# A helical minibinder on cardiac myosin-binding protein C

Let's begin with the surface our binder covers on cardiac myosin-binding protein C. It is built from strands and loops, with a tryptophan on one side, a phenylalanine on the other, and charged side chains between and around them.

Here is the target: MHHHHHHSSMDDPIGLFVMRPQDGEVTVGGSITFSARVAGASLLKPPVVKWFKGKWVDLSSKVGQHLQLHDSYDRASKVYLFELHITDAQPAFTGGYRCEVSTKDKFDCSNFNLTVHEAM

And here is the starting minibinder, 83 residues long: MSAEEAVIFYKKFIENVEALEGNPPAIDKNRDEFYFEFYALKRQIKKTKNKKIKKKLKKLLKRLAKMLKKYQKMMSKIEEANA

Predicted structure:
Amino acid sequence: MHHHHHHSSMDDPIGLFVMRPQDGEVTVGGSITFSARVAGASLLKPPVVKWFKGKWVDLSSKVGQHLQLHDSYDRASKVYLFELHITDAQPAFTGGYRCEVSTKDKFDCSNFNLTVHEAM
Amino acid sequence: MSAEEAVIFYKKFIENVEALEGNPPAIDKNRDEFYFEFYALKRQIKKTKNKKIKKKLKKLLKRLAKMLKKYQKMMSKIEEANA
């Protein structure tokens, strides 16, 4: 992380993730789910999540037979769960991914990798 | 920092963001800072009580939002073309 001059360092965002997505591996044709959890107890509205391949390609435009996005809320723990579901994985899906979460005035992000292995 | 200092800081920050137009490697490298500072500016607006200064900060927020939307769209196309 680069340190830049900021007058607002005391106001820097507190992290939003209770659980960050972890790197994953799957064999071609297989399925895998990436998950992020965000505490909701202090939030008036659900946080907004965005999933990316790389840094810039928003996966909401890629929802289809290989990719689904789900969210849910656990009332007991007051935790939001955000999921990226990949099915029938292809070698081209290998690469870096990114989960961004925001509220009205806070932002956080988490990078993770998917490796799709060829079958033996 | 004071609200007046925040106007000066964010105006300069946004000018620096705008100066990166036409430089995809620099936009890519600095993406996280753009969004962290965008939300920091939202927090500054929330805690600013002076109406005149708050209006200035809101105009700066809209200016930065427009630029980030432009960069998101442009960089997404570049990244897809290189995939």
């Amino acid at each position: 992380m680069h340190h830049h001059h900021h007058h607002s360092s005391m106001d820097d965002p507190i992290g939003l993730f209770v659980m960050r997505p972890q790197d994953g591996e799957v064999t071609v044709g297989g399925s895998i789910t990436f998950s992020a959890r965000v505490a909701g107890a202090s939030l008036l509205k659900p946080p907004v999540v965005k999933w990316f391949k790389g840094k810039w390609v928003d996966l909401s435009s890629k929802v289809g037979q290989h990719l689904q996005l789900h969210d849910s809320y656990d009332r007991a723990s007051k935790v939001y769960l955000f999921e990226l579901h990949i099915t029938d994985a292809q070698p081209a899906f290998t690469g870096g991914y990114r989960c961004e979460v925001s509220t009205k005035d806070k932002f956080d992000c988490s990078n993770f990798n998917l490796t799709v292995h060829e079958a033996m | 920092m004071s609200a007046e200092e925040a106007v000066i800081f964010y105006k300069k920050f946004i000018e620096n963001v705008e100066a990166l137009e036409g430089n995809p490697p620099a936009i890519d490298k600095n993406r996280d800072e753009f969004y962290f500072e965008f939300y920091a500016l939202k927090r500054q607006i929330k805690k600013t009580k002076n109406k005149k200064i708050k209006k200035k900060l809101k105009k700066l927020l809209k200016r930065l939002a427009k630029m980030l939307k432009k960069y998101q769209k442009m960089m997404s196309k570049i990244e897809e073309a290189n995939a």

The binder's second helix runs from target Trp56, past Arg98 and Glu100, to Phe107 and the loop carrying Asp105. Its third helix lies against target Trp56 and Val57.

All structures and outcomes here are computed rather than measured, with binding changes reflecting how a structure predictor rates each interface. We compare each mutant with the incumbent, the best design up to that point.

## p.Asp28Glu/p.Tyr71Leu/p.Glu79Asp

With p.Asp28Glu/p.Tyr71Leu/p.Glu79Asp, predicted affinity falls sharply. In the incumbent, binder Asp28 forms a salt bridge with target Lys55, Tyr71 grazes target Trp56, and Glu79 hydrogen-bonds to the target backbone from Lys55 to Val57. The acidic substitutions keep their charge but change their reach, which may spoil that geometry. The mutant cannot be placed reliably, however, and we cannot single out a cause.

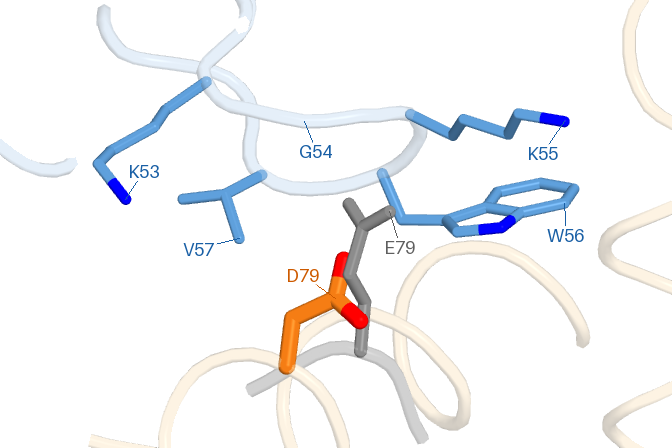
Here is p.Glu79Asp beside target Lys53 to Val57, with the old side chain gray, the new one orange and target residues blue. Here and below, any dashes link polar atoms that lie close in one sampled model; a bond that most other predictions lack is treated as absent in the text.

## p.Arg43Leu

The substitution p.Arg43Leu underperforms in silico. Binder Arg43, on the second helix, rests against target Asp105 and hydrogen-bonds to its backbone. Leucine keeps the packing, but its side chain has no donor, and binder Tyr39 also loses touch with target Lys104. This loop seems to prefer a polar partner here.

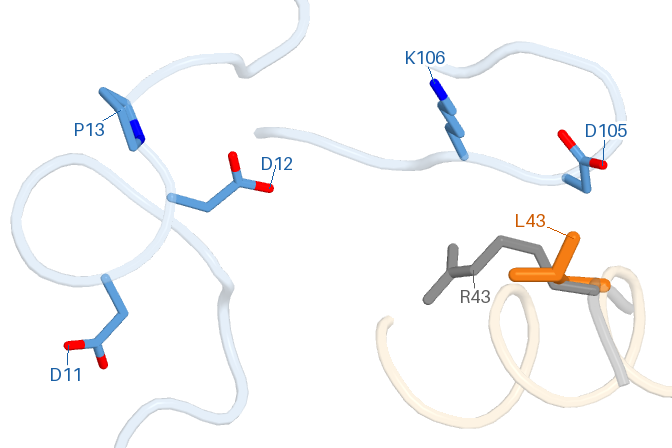
We see p.Arg43Leu with target Asp12, Asp105 and Lys106.

## p.Arg31Gln

For p.Arg31Gln, predicted affinity is much lower. Binder Arg31, also on the second helix, lies against target Trp56, hydrogen-bonds to the Lys55 backbone and pairs with Glu100, despite the nearby positive charge of Arg98. Glutamine preserves the packing and backbone bond, so the missing salt bridge is a likely cause. Binder Glu79 also loses its bond to the backbone of target Val57.

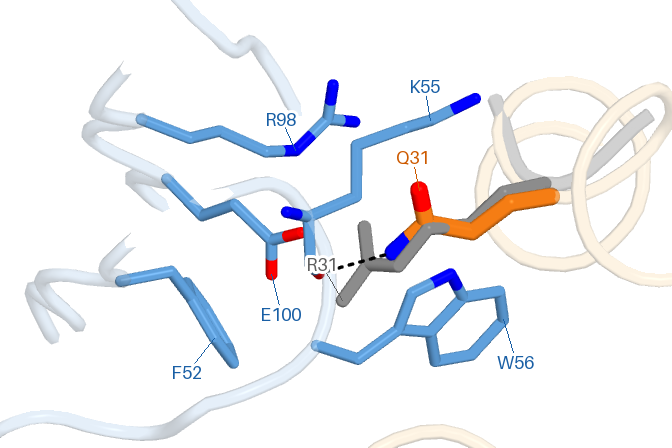
This is p.Arg31Gln among target Lys55, Trp56, Arg98 and Glu100.

## p.Asp32Leu/p.Tyr39Arg/p.Gln72Val

Together, p.Asp32Leu/p.Tyr39Arg/p.Gln72Val are expected to reduce affinity greatly. Binder Leu32 gives up a salt bridge with target Arg98. Where Tyr39 spreads over the target from Ser102 to Phe107, arginine touches only Phe107. On the third helix, Val72 still meets target Trp56 but cannot bond to its backbone as glutamine does. The binder shifts and its Arg31 parts from target Glu100, so the damage may have several sources.

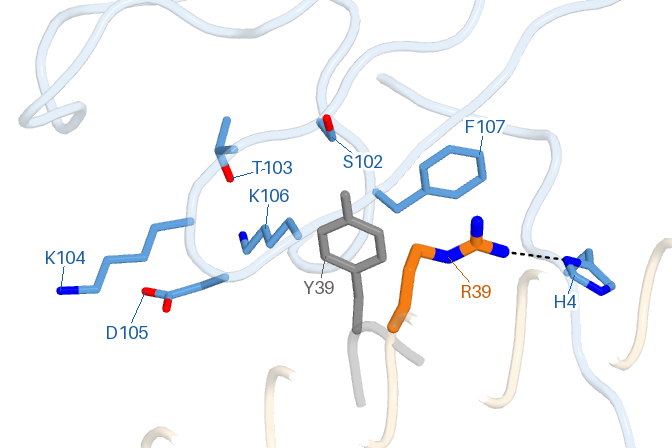
The view shows p.Tyr39Arg beside target Ser102 to Phe107.

## p.Arg31Leu

Now take p.Arg31Leu: predicted affinity falls. Leucine packs against target Lys55 and Trp56 but forms neither arginine's backbone hydrogen bond nor its salt bridge, again suggesting that target Glu100 needs a partner. The contacts do not explain why leucine costs less than glutamine.

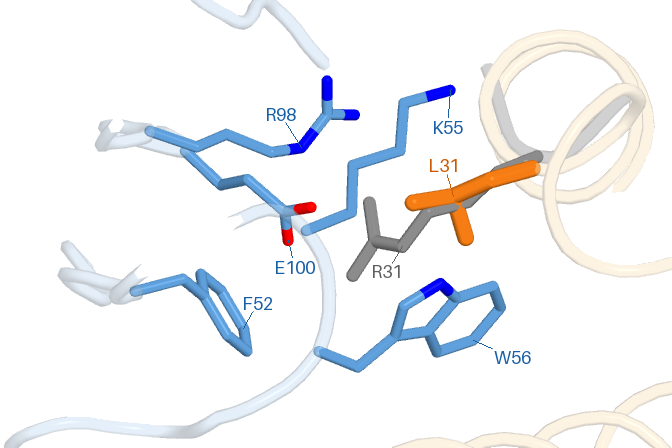
Target Lys55, Trp56, Arg98 and Glu100 surround p.Arg31Leu.

## p.Tyr35Arg

The mutant p.Tyr35Arg has lower predicted affinity. Binder Tyr35, midway along the second helix, leans on target Phe107. Arginine keeps that contact and adds a salt bridge to target Glu100, but the binder shifts, and its Tyr39 loses the hydrogen bond to target Ser102 and the packing against Lys104 and Asp105. The new charge pair apparently does not repay those losses.

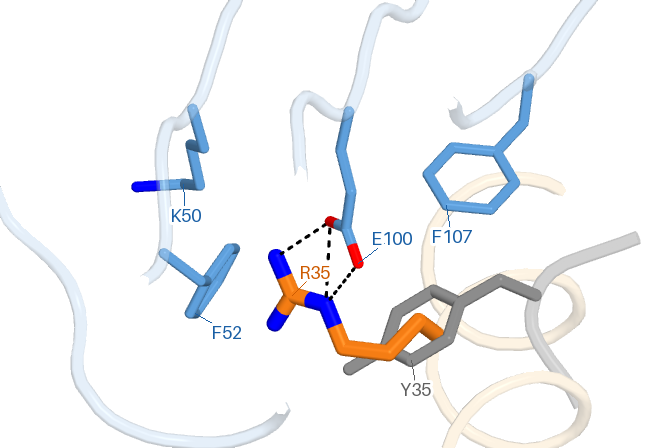
Here p.Tyr35Arg appears with target Glu100 and Phe107.

## p.Lys47Arg

With p.Lys47Arg, predicted affinity is essentially unchanged. Neither side chain makes a lasting target contact from this position on the second helix, and the charge stays the same. We keep the starting design.

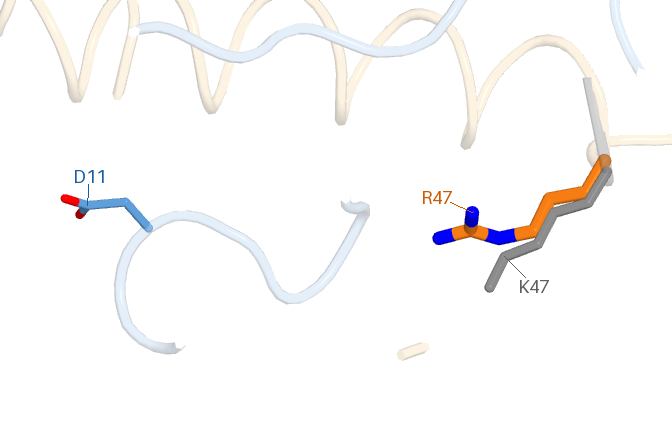
We see p.Lys47Arg with target Asp11.

## p.Tyr71Arg

The substitution p.Tyr71Arg underperforms badly in silico. Binder Tyr71, on the third helix, only brushes target Trp56, yet with arginine there is no trustworthy arrangement of the complex. So slight a contact hardly explains this. Perhaps the ring supports the binder's own helix packing.

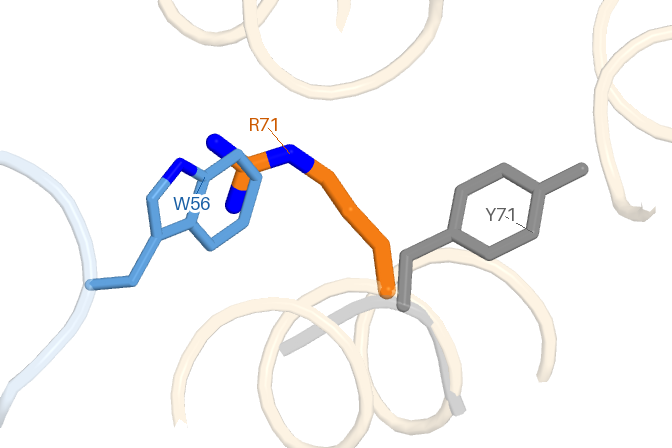
Laid onto the incumbent's pose, p.Tyr71Arg is shown with target Trp56.

## p.Arg31Leu/p.Arg43Asn/p.Gln72Met

Combine p.Arg31Leu/p.Arg43Asn/p.Gln72Met, and predicted affinity falls steeply. The original side chains hydrogen-bond to the target backbone at Lys55, Asp105 and Trp56, respectively. Leucine and methionine cannot donate such bonds, and asparagine has much less reach than arginine. Several anchors may go at once, though the mutant's placement is too uncertain to tell.

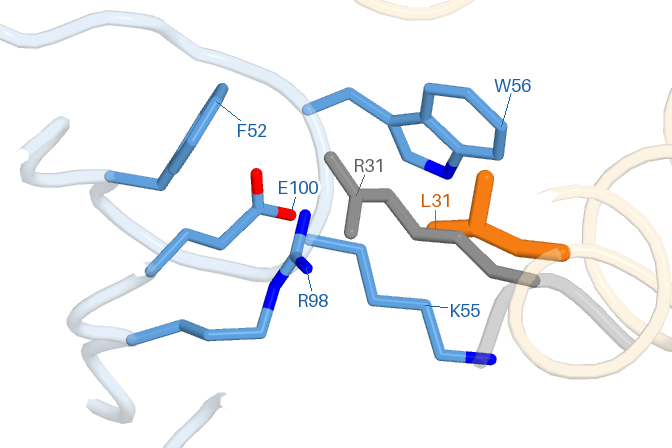
This view shows p.Arg31Leu with target Phe52, Lys55, Trp56 and Glu100.

## p.Glu37Lys

With p.Glu37Lys, predicted affinity rises. Position 37 is on the binder's second helix, and neither residue holds a steady contact with the target, so the contacts offer no explanation. Reversing the charge might alter longer-range electrostatics or interactions within the binder. This mutant becomes the incumbent, and we carry Lys37 forward.

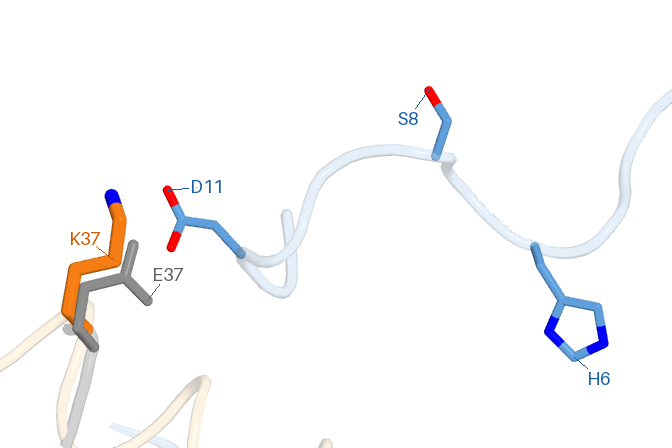
Here is p.Glu37Lys with target His6, Ser8 and Asp11.

## p.Asp32Thr/p.Tyr39Phe/p.Glu79Gln

The mutant p.Asp32Thr/p.Tyr39Phe/p.Glu79Gln outperforms the incumbent in silico. Binder Thr32 replaces the salt bridge to target Arg98 with a hydrogen bond. Phe39 covers the same stretch as tyrosine, which in the incumbent no longer bonds to target Ser102, so the hydroxyl looks dispensable.

Binder Gln79 bonds to the target backbone at Lys53 and Trp56, where glutamate uses Lys55, Trp56 and Val57. An amide can both donate and accept hydrogen bonds, which may suit exposed backbone. We cannot divide the credit, and all three substitutions go forward.

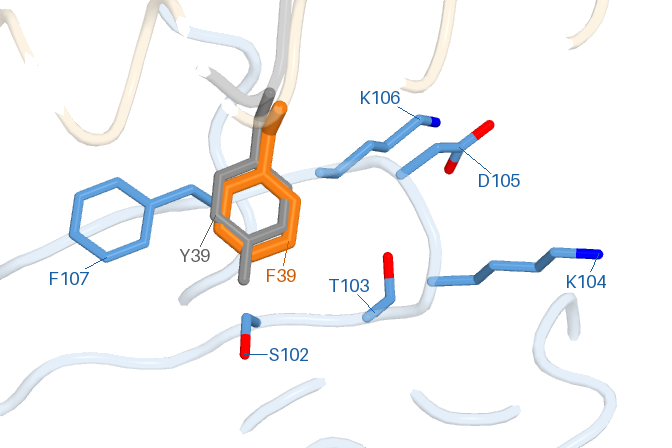
Target Ser102 to Phe107 are drawn around p.Tyr39Phe.

## p.Ile27Val/p.Tyr35Val/p.Arg43Ala

For p.Ile27Val/p.Tyr35Val/p.Arg43Ala, predicted affinity is far lower. Each substitution shrinks a side chain on the second helix. Val27 loses target Trp56, Ala43 loses target Asp105, and the binder adopts a different pose, with Val35 against target Ile14, Phe107 and Cys109. Trimming both ends of the contact strip plausibly leaves too little to hold the helix in register.

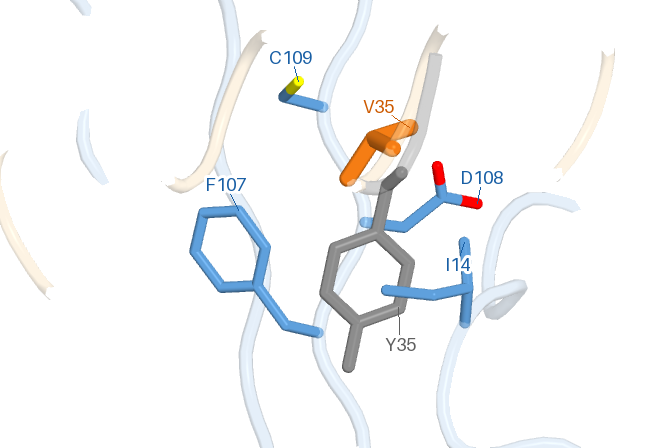
With the old binder laid onto the new pose, p.Tyr35Val appears beside target Ile14, Phe107 and Cys109.

## p.Arg31Val/p.Lys42Glu/p.Gln72Leu

The combination p.Arg31Val/p.Lys42Glu/p.Gln72Leu is expected to reduce affinity severely. In the incumbent, binder Lys42 bonds to the backbone of target Lys104 and lies against Asp105, where glutamate would bring like charges together. Valine and leucine also remove the polar groups that engage target Lys55, Trp56 and Glu100. No dependable pose emerges, so these remain possible reasons.

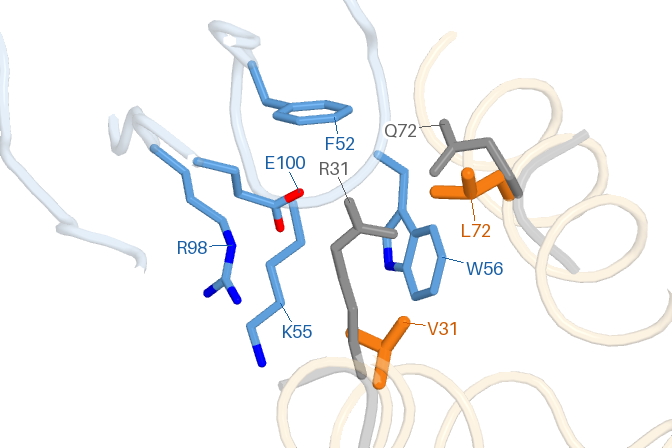
We see p.Arg31Val/p.Gln72Leu, laid onto the incumbent's pose, with target Lys55, Trp56 and Glu100.

## p.Arg31Phe

With p.Arg31Phe, predicted affinity is lower. The ring packs against target Lys55, Trp56 and Arg98, and binder Gln72 gains packing against that tryptophan. But arginine's backbone hydrogen bond and its salt bridge with target Glu100 are gone. As with leucine, packing alone seems unable to replace them.

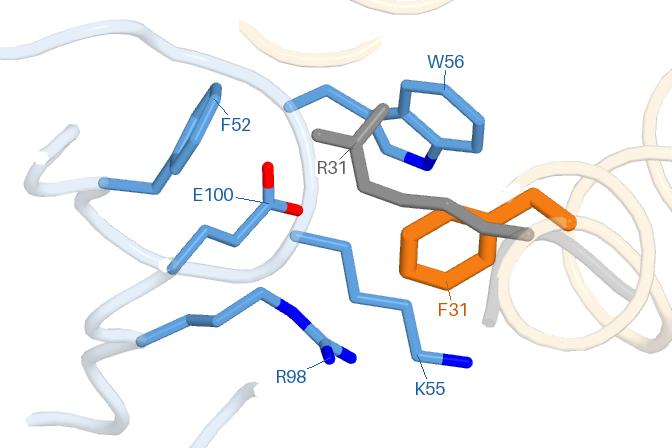
This is p.Arg31Phe among target Lys55, Trp56, Arg98 and Glu100.

## p.Tyr10Phe/p.Lys46Arg/p.Gln79Phe

The mutant p.Tyr10Phe/p.Lys46Arg/p.Gln79Phe roughly ties with the incumbent in silico. Position 10, on the binder's first helix, stays off the interface, and Arg46 preserves lysine's salt bridge to target Asp105. Phe79 keeps contact with target Trp56 but gives up the backbone hydrogen bonds, while binder Asp28 loses its salt bridge to target Lys55. New packing by binder Gln72 may compensate in part. None of these substitutions is kept.

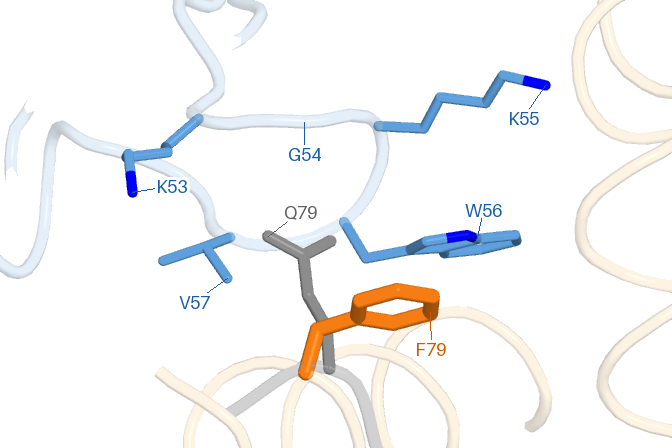
The view shows p.Gln79Phe beside target Lys53 to Val57.

## p.Asp28Ala/p.Arg31Asn/p.Gln79Asn

Now take p.Asp28Ala/p.Arg31Asn/p.Gln79Asn: predicted affinity falls a long way. All three binder positions make hydrogen bonds around target Lys55 and Trp56. Alanine removes a carboxylate, and the asparagines may be too short to reach the old partners, with Asn31 also lacking a charge for target Glu100. The complex is too uncertain for us to read new contacts.

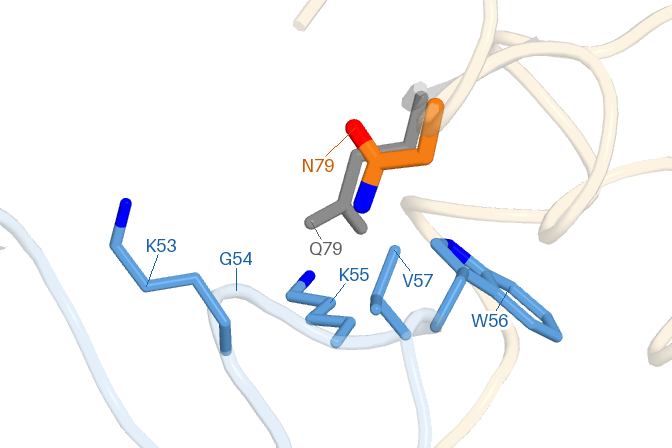
Laid onto the incumbent's pose, p.Gln79Asn appears with target Lys53 to Val57.

## p.Glu15Ala/p.Arg31Phe/p.Gln72Arg

The combination p.Glu15Ala/p.Arg31Phe/p.Gln72Arg is expected to enhance affinity. Binder Phe31 packs against target Trp56 and again gives up arginine's polar contacts. This time, though, binder Arg72 trades glutamine's bond to the Trp56 backbone for a salt bridge with target Glu100, despite target Lys50 nearby. Binder Ser76 picks up a bond to that backbone, and Phe36 gains contact with target Cys109. Position 15, on the first helix, has no steady target contact before or after.

Remember that p.Arg31Phe alone lowers predicted affinity in this same background, so its companions make the difference. The likeliest reading is that Arg72 takes over the charge pairing and frees position 31 to pack, although Ala15 may contribute. All three enter the new incumbent.

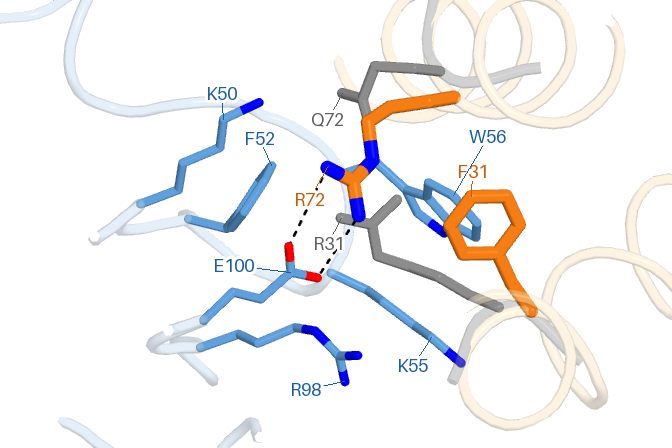
Here is p.Arg31Phe/p.Gln72Arg with target Lys50, Trp56, Arg98 and Glu100.

## p.Arg72Val

For p.Arg72Val, predicted affinity is very much lower. Valine only skims target Trp56, and the salt bridge to target Glu100 disappears. This substitution isolates binder position 72, and it supports our inference that the arginine matters as the partner for that glutamate.

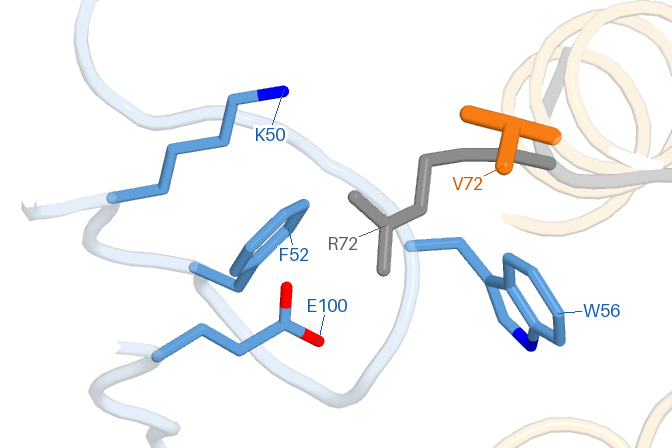
Target Lys50, Phe52, Trp56 and Glu100 are drawn around p.Arg72Val.

## p.Met67Gln

With p.Met67Gln, predicted affinity stays about level. Neither residue engages the target from this part of the binder's third helix, which fits the lack of effect. The incumbent stands.

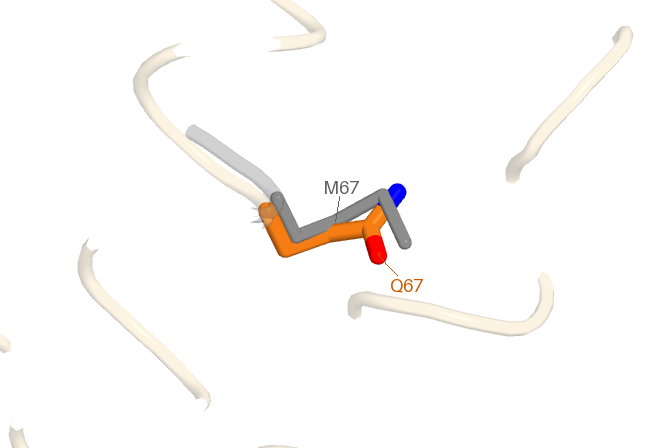
We see p.Met67Gln, with no target residue close enough to draw.

## The resulting design

The best design overall carries p.Glu15Ala/p.Arg31Phe/p.Asp32Thr/p.Glu37Lys/p.Tyr39Phe/p.Gln72Arg/p.Glu79Gln. Its predicted affinity is far higher than that of the starting design, and its interface is modelled with confidence.

Here is its sequence: MSAEEAVIFYKKFIANVEALEGNPPAIDKNFTEFYFKFFALKRQIKKTKNKKIKKKLKKLLKRLAKMLKKYRKMMSKIQEANA

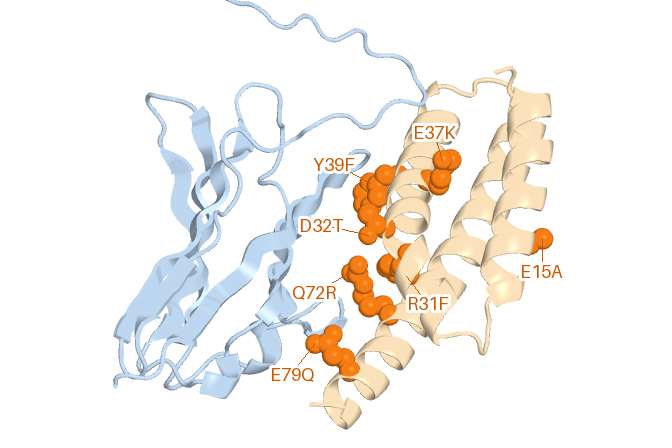
The whole final complex shows the target in pale blue, the binder in pale orange, and side chains that differ from the start as orange spheres.

## What this target wants from a binder

So what do the predictions favor? First, a positive partner for target Glu100, supplied by arginine at binder position 31 or, in the best design, 72. Placement seems to matter, since arginine at 35 reaches the same glutamate but shifts the binder and lowers predicted affinity.

Second, they favor enclosing target Trp56 while hydrogen-bonding to the backbone around it. Binder Phe31 and Met75 provide hydrophobic packing, and Asp28, Ser76 and Gln79 provide the polar contacts. Alongside, binder Thr32 bonds to target Arg98, and Glu80 pairs with target Lys62.

Third, they favor aromatic rings at binder positions 35, 36 and 39 around target Phe107, followed by long, positive side chains at 42, 43 and 46 for the loop carrying target Asp105. Lysine at binder position 37 also helps, for reasons the contacts do not reveal.

The predictions argue against leaving target Glu100 unpaired, replacing binder Tyr71 with arginine, putting leucine at 43, or shortening several interface side chains together. Among the mutants we have seen, a hydrophobic residue at binder position 31 is favored only when another side chain takes over its salt bridge.